Side-chain changes in a minibinder against a ubiquitin-like domain-containing protein

A phenylalanine stood out on the target surface, on a helix where two helices of the binder met it. The target was a ubiquitin-like domain-containing protein from Eumetazoa, and the starting design was a 65-residue minibinder. All structures and binding effects described here were computed, not measured.

Target sequence: MADEDAEDSTEFEGLSHSEAMSIFRKELSKVMQDPLLVGLPSEPTVEEITAQLALEHGLAIMVNVRQQDKMATILPVVVVQDATVLDLKKAIQRHITLKQTREGGATYISWKYVWRTFWLMFEGQKLSDDHKSLKEYGISSRDEVTFAKRLKRK

Starting design: MKSRKEEDIVLLKIFSLYLYRKYGIDVSPTVEKLIEKLENGEMSYNEVIIDFLFFFKKIIKIANE

This is the structural model for those sequences.
Amino acid sequence: MADEDAEDSTEFEGLSHSEAMSIFRKELSKVMQDPLLVGLPSEPTVEEITAQLALEHGLAIMVNVRQQDKMATILPVVVVQDATVLDLKKAIQRHITLKQTREGGATYISWKYVWRTFWLMFEGQKLSDDHKSLKEYGISSRDEVTFAKRLKRK
Amino acid sequence: MKSRKEEDIVLLKIFSLYLYRKYGIDVSPTVEKLIEKLENGEMSYNEVIIDFLFFFKKIIKIANE
Repeated sequence: MADEDAEDSTEFEGLSHSEAMSIFRKELSKVMQDPLLVGLPSEPTVEEITAQLALEHGLAIMVNVRQQDKMATILPVVVVQDATVLDLKKAIQRHITLKQTREGGATYISWKYVWRTFWLMFEGQKLSDDHKSLKEYGISSRDEVTFAKRLKRK
Repeated sequence: MKSRKEEDIVLLKIFSLYLYRKYGIDVSPTVEKLIEKLENGEMSYNEVIIDFLFFFKKIIKIANE
């Protein structure tokens, strides 16, 4: 009916695309400086922002993945609520690759070698079935998953 | 690493996260619709930005009343 408010349109009336983009960049600058966005990297990827939104809306979980490095680095890996072991493996790969890119590392990782050499482990359980959900292994948000080297005779 | 399209998607999602954290307002349906139109070529980068700016102003006005 009288559903569009002419007063709001007055602020943007007659703006060129260049002028609108200038206003948008100004608003973006304010938003990016707001303390409410603490925890975002300076140049987040689409995947990182999407993951954070999914966490906020209860559509994803965060799995703490402990690396086998000297520092026992913990990677906060985000997956959907009904993620499988395969989904987690893929998310780990993307997380590590992005981390290396940001740190300037040039190390090539054979993920085929990694998954043939290591089990993902949760509370003494091997995550041996790629098609089982993490939930079926009892994994919830903020739980820790580790790597364990596969024994040759098994 | 980033195309123009990827940068716009990131920005829209940052605004979505901001509005949720600051006001508890979930604008994901609107943002996802704009992203879909941008990805399939239905809207240009500039059209998406202008449309979102207008939408953002409305949300802020409502949230501050």

That phenylalanine, F24, touched L11 and F15 of the binder's first helix and I49 of its third. The first helix also covered target L28, V31, V46, I49 and L53, while the third ran past target F12, H17 and A20.

Round 1 made V10→A/S16→A in the first helix and gave a predicted loss, so the starting design was kept. Binder A10 still touched target V46 but no longer reached T45, while A16 met target L53 as the serine had. The shorter reach at position 10 may have contributed, although neither change was tested alone.

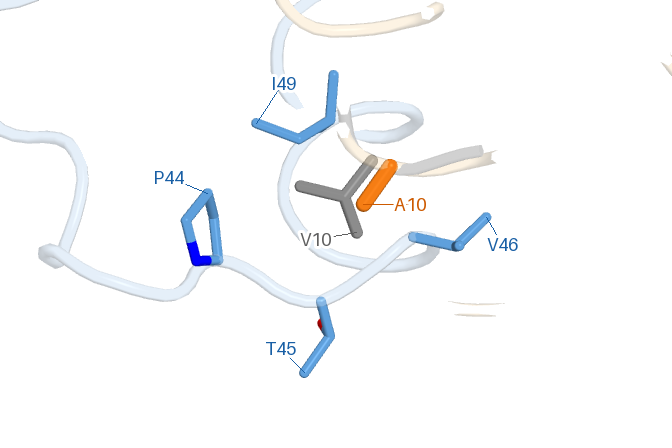
V10→A near target T45 and V46, with the old side chain in gray, the new in orange and target residues in blue. Here and below, any dashes link polar atoms that lie close in one sampled model; the description keeps to bonds found in a majority of the models.

In round 2, K2→M was expected to enhance affinity and was carried forward. The lysine, in the binder's opening loop, had hydrogen-bonded to the backbone of target P44, whereas methionine only grazed P44 and T45. These contacts did not explain the gain.

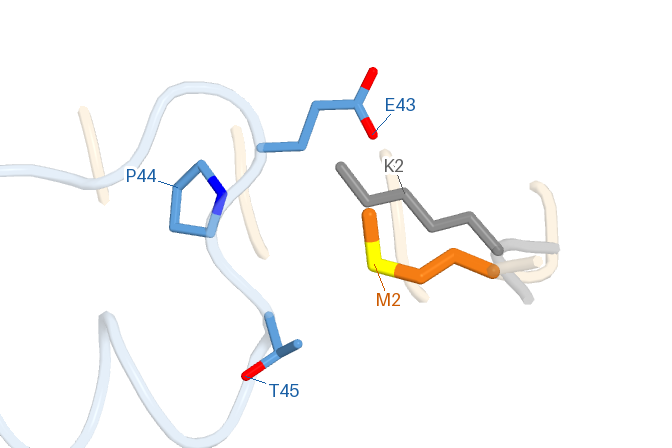
K2→M beside target E43, P44 and T45.

Round 3 tried L11→F/L17→F, a large predicted loss, and both leucines stayed. Binder F11 added target M21 and R25 to the leucine's contacts with F24 and L28, while binder F17 kept the same neighbours, including target L37, L40 and L53. The rings may have been too bulky for this face of the first helix to settle properly.

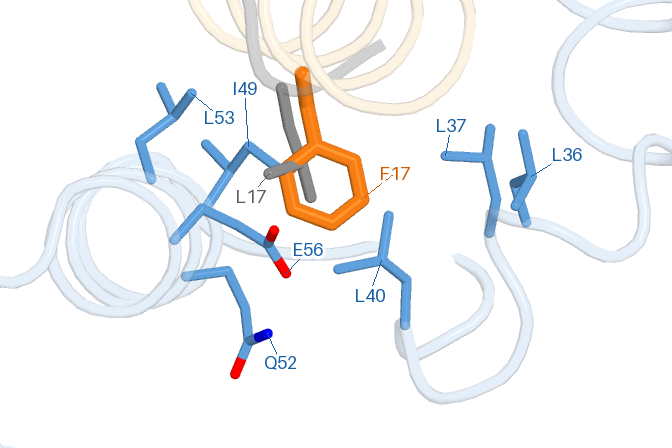
L17→F among target L37, L40, I49, Q52, L53 and E56.

N46→F/K61→F, in round 4, left predicted affinity about level and was not adopted. On the third helix, F46 gave up a hydrogen bond to target H17 while resting against H17 and A20, possibly an even trade. Binder K61 had paired with target D5 and D8 at the start, but had no stable partner in the best design so far, and phenylalanine found none either.

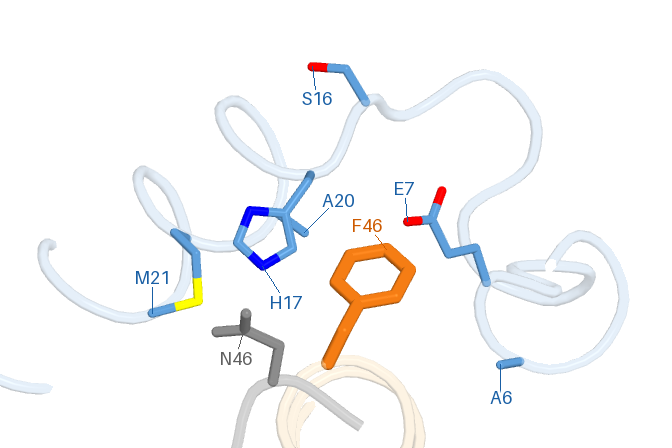
N46→F near target H17, A20 and M21.

Round 5 introduced F15→Q/E65→R, which was expected to reduce affinity and was dropped. Binder F15 had spanned target F24, E27, L28 and V31, of which glutamine retained only F24 and L28. Since the binder's terminal residue had no lasting contact in either form, the likelier cause was a polar amide replacing a ring on a mostly hydrophobic patch.

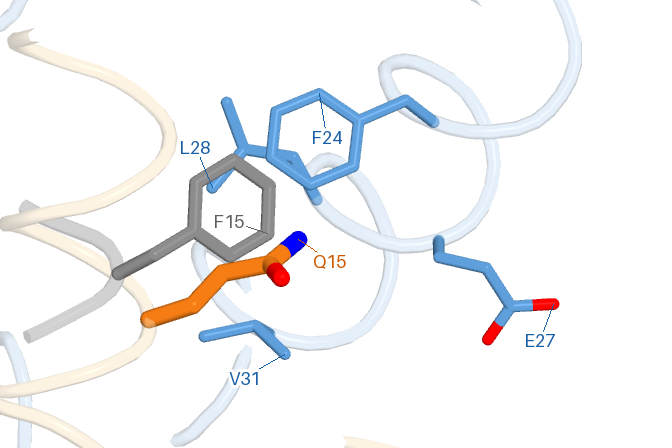
F15→Q against target F24, E27, L28 and V31.

Round 6 combined L11→G/K61→R for a predicted gain, and this became the best design so far. Glycine largely withdrew from target F24 and L28, and the adjacent binder L12 came into contact with F24. Binder R61 formed a salt bridge with target D8, and binder Y20 gained a hydrogen bond to the backbone of target E56. Either the charge pair or a better-seated first helix could have been responsible.

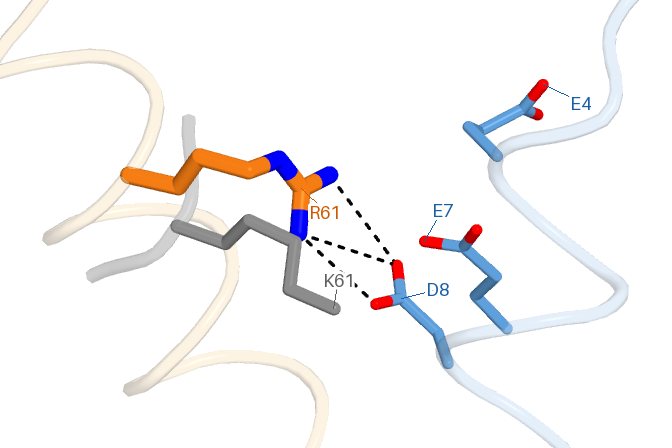
K61→R near target E4, E7 and D8.

In round 7, K13→R/F15→L brought a predicted loss and was set aside. Binder K13 had hydrogen-bonded to target T50 and lain along I49 and L53, whereas arginine touched only target V46 and I49. Binder L15 remained on the hydrophobic patch but fell short of target E27. Both changes surrendered contacts, so either could have mattered.

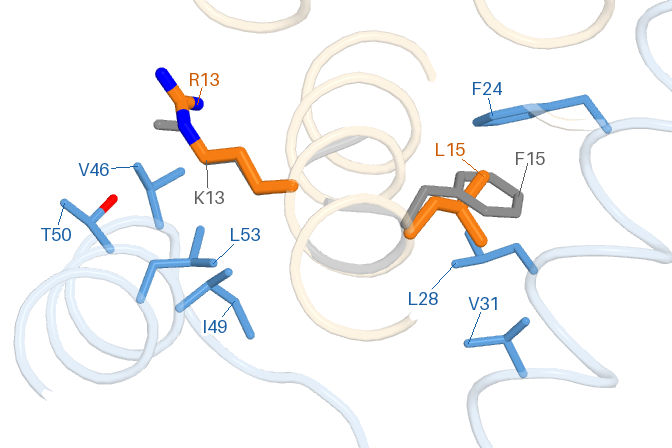
K13→R and F15→L with target F24, L28, V31, I49, T50 and L53.

The changes of round 8, L12→N/K13→L/F52→I, were expected to reduce affinity, and none was retained. Binder N12 set a polar group against target F24, and binder I52 lost the phenylalanine's contact with that same ring. Like arginine before it, leucine at position 13 touched target V46 and I49 but left T50 and L53.

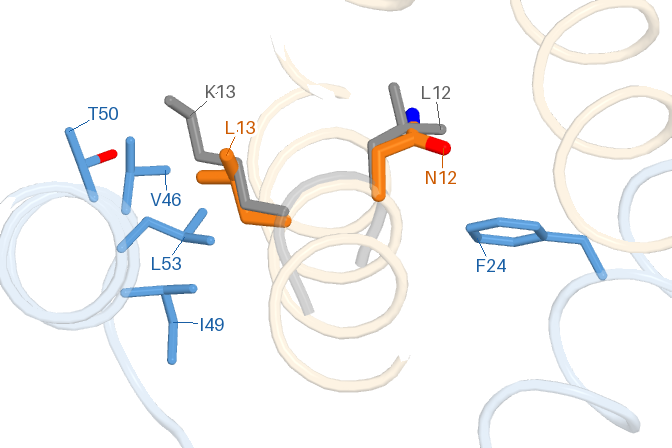
L12→N and K13→L with target F24, V46, I49, T50 and L53.

Round 9 tested K13→M/F54→Y, with no clear shift in predicted affinity, and the pair was not kept. Methionine lay against target V46, I49 and T50, without the lysine's hydrogen bond or its contact with L53. Binder Y54 lost the phenylalanine's contacts with target D8, S9 and F12. Either these interactions were dispensable or the two changes offset each other.

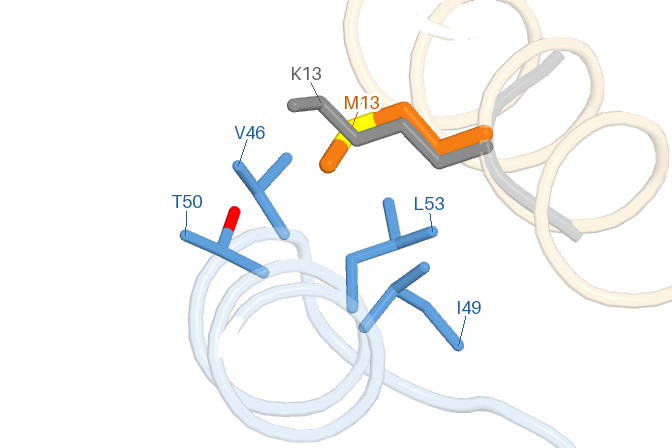
K13→M beside target V46, I49, T50 and L53.

Round 10 made the single reversion R61→K, which left predicted affinity essentially unchanged, and arginine stayed. The salt bridge to target D8 disappeared at no evident cost. By inference, the gain in round 6 owed more to L11→G. Glycine usually destabilizes a helix, but a need for room at position 11 would also fit the loss in round 3.

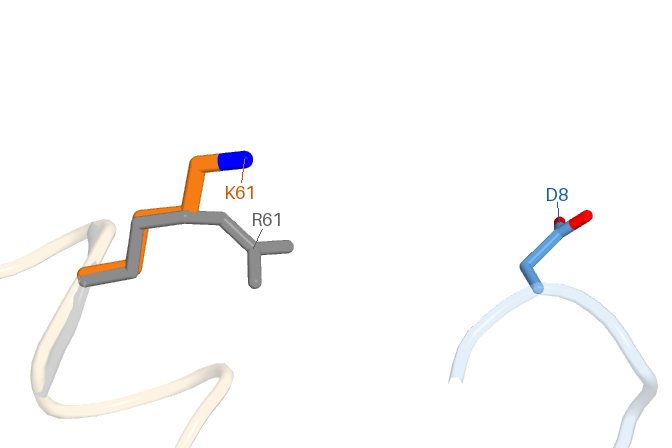
R61→K near target D8.

In round 11, L12→K/S16→A/Y18→E was expected to reduce affinity sharply and was discarded. The variant could not be placed reliably on the target, so its contacts were unknown. Previously, binder L12 had touched target F24, binder S16 target L53, and binder Y18 target V31 and D34. Charges on hydrophobic surface, including a glutamate close to an aspartate, were a plausible cause.

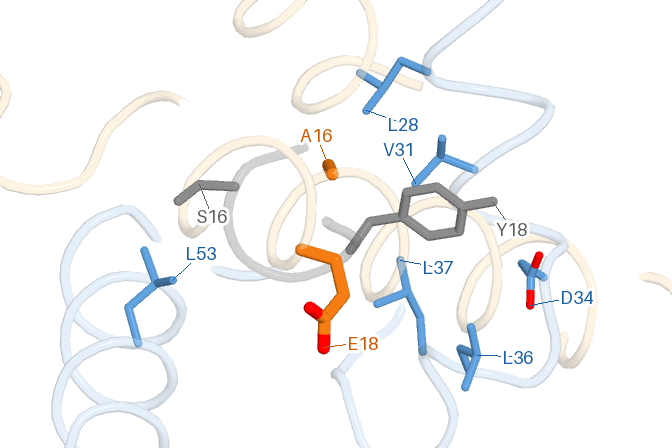
S16→A and Y18→E, overlaid on the earlier design's pose, near target V31, D34, L37 and L53.

E6→D, in round 12, was predicted to be roughly neutral and was not taken up. The shorter acid rested against target V46, which the glutamate had only brushed. With the charge preserved, this small adjustment early in the first helix apparently mattered little.

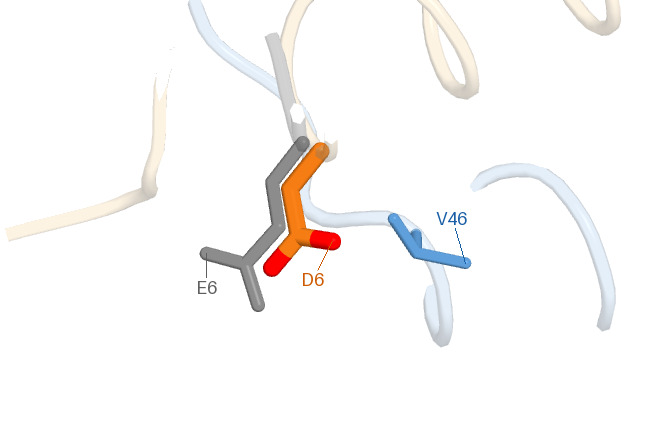
E6→D beside target V46.

Round 13 brought together V10→A/K13→Y/N46→T, a predicted gain, and all three were carried forward. Binder Y13 covered target V46, I49, T50 and L53, a mostly aliphatic surface suited to a broad ring. Binder T46 hydrogen-bonded to target H17, binder A10 stayed on target V46, and binder M2 settled against target E43 and T45. Tyrosine was an attractive explanation, since no other residue tried at position 13 spanned that whole surface, but its contribution was not isolated.

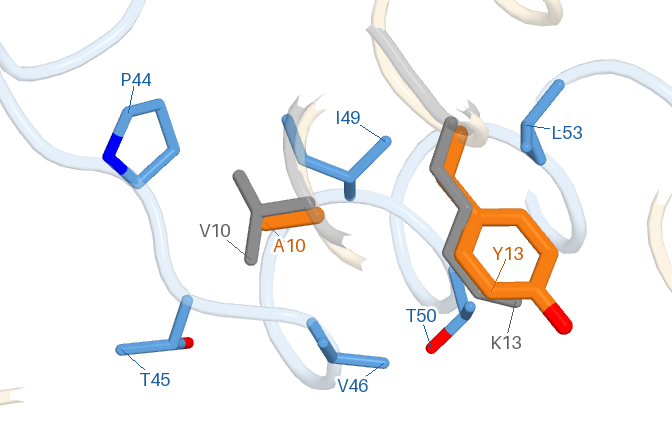
V10→A and K13→Y with target T45, V46, I49, T50 and L53.

With I9→K/K57→P, round 14 produced a predicted loss, and the best design so far stood. Lysine at position 9 kept little of the isoleucine's hydrophobic contact with target V46. Binder position 57 had no persistent partner on either side of this comparison, but proline lacks a backbone amide hydrogen and may have disturbed the third helix.

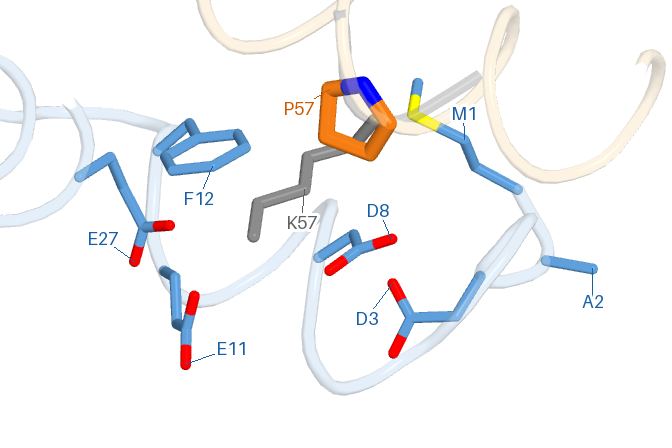
K57→P with target D8, E11, F12 and E27.

Round 15 made R4→E/Y45→M, which was expected to enhance affinity and was adopted. Binder R4 had sat close to the like-charged target R25, and glutamate turned that encounter into a salt bridge. Binder Y45 had only skimmed target H17, and methionine made no regular contact. The charge reversal was thus the more probable source of the gain, though it was not tested separately.

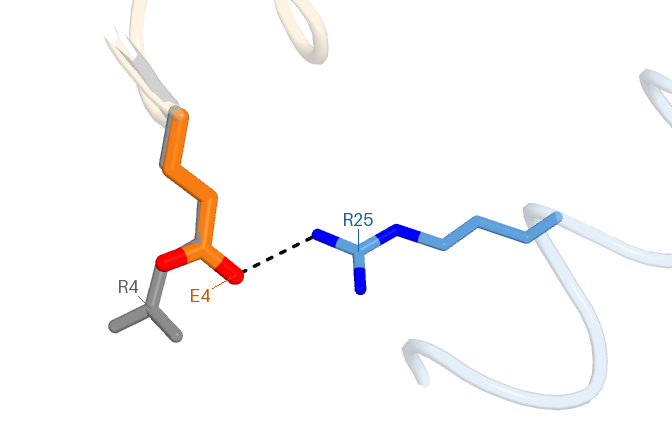
R4→E beside target R25.

In round 16, M2→L/E4→I/F52→L gave a predicted loss and was not retained. Binder L2 lost the methionine's contacts with target E43 and T45, and binder I4 could not form the salt bridge to target R25. Position 52 gave up only a marginal touch on target F24, so the two N-terminal changes seemed the likelier causes.

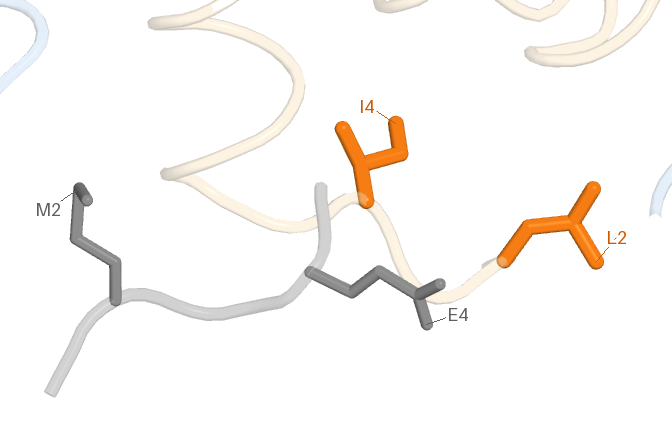
M2→L and E4→I, with the old binder overlaid on the new pose and no target residue near enough to draw.

The best design overall came from round 15. It carried K2→M/R4→E/V10→A/L11→G/K13→Y/Y45→M/N46→T/K61→R and showed a large predicted gain over the start, with a confidently modelled interface.

Final design: MMSEKEEDIAGLYIFSLYLYRKYGIDVSPTVEKLIEKLENGEMSMTEVIIDFLFFFKKIIRIANE

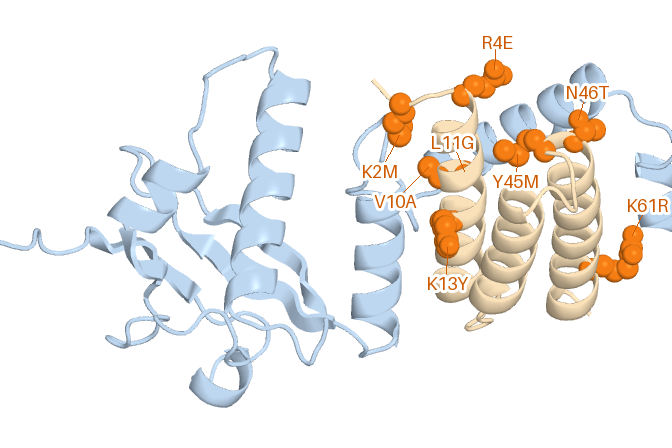
The final complex, with the target in pale blue, the binder in pale orange and side chains that differ from the start as orange spheres.

The predictions favored a binder whose first helix carried most of the interface on a hydrophobic face. That meant aromatic side chains at position 13, over target V46, I49, T50 and L53, at 15, over target F24, L28 and V31, and at 18, beside target V31 and D34. Aliphatic residues suited positions 9, 12, 14 and 17, with minimal bulk at 11 and methionine at 2. Around this core, the favored design placed an acid at position 4 opposite target R25, and binder Y20 and R21, never varied, against target E56. Its third helix offered a hydrogen bond from position 46 to target H17 and hydrophobic cover from 49 and 53 to target F24.

Most of these preferences were inferred from combined changes. With that caution, the predictions argued against enlarging binder positions 11 and 17 together, placing polar or charged side chains at 9, 12, 15 or 18, facing target R25 with a positive charge, and putting proline in the third helix.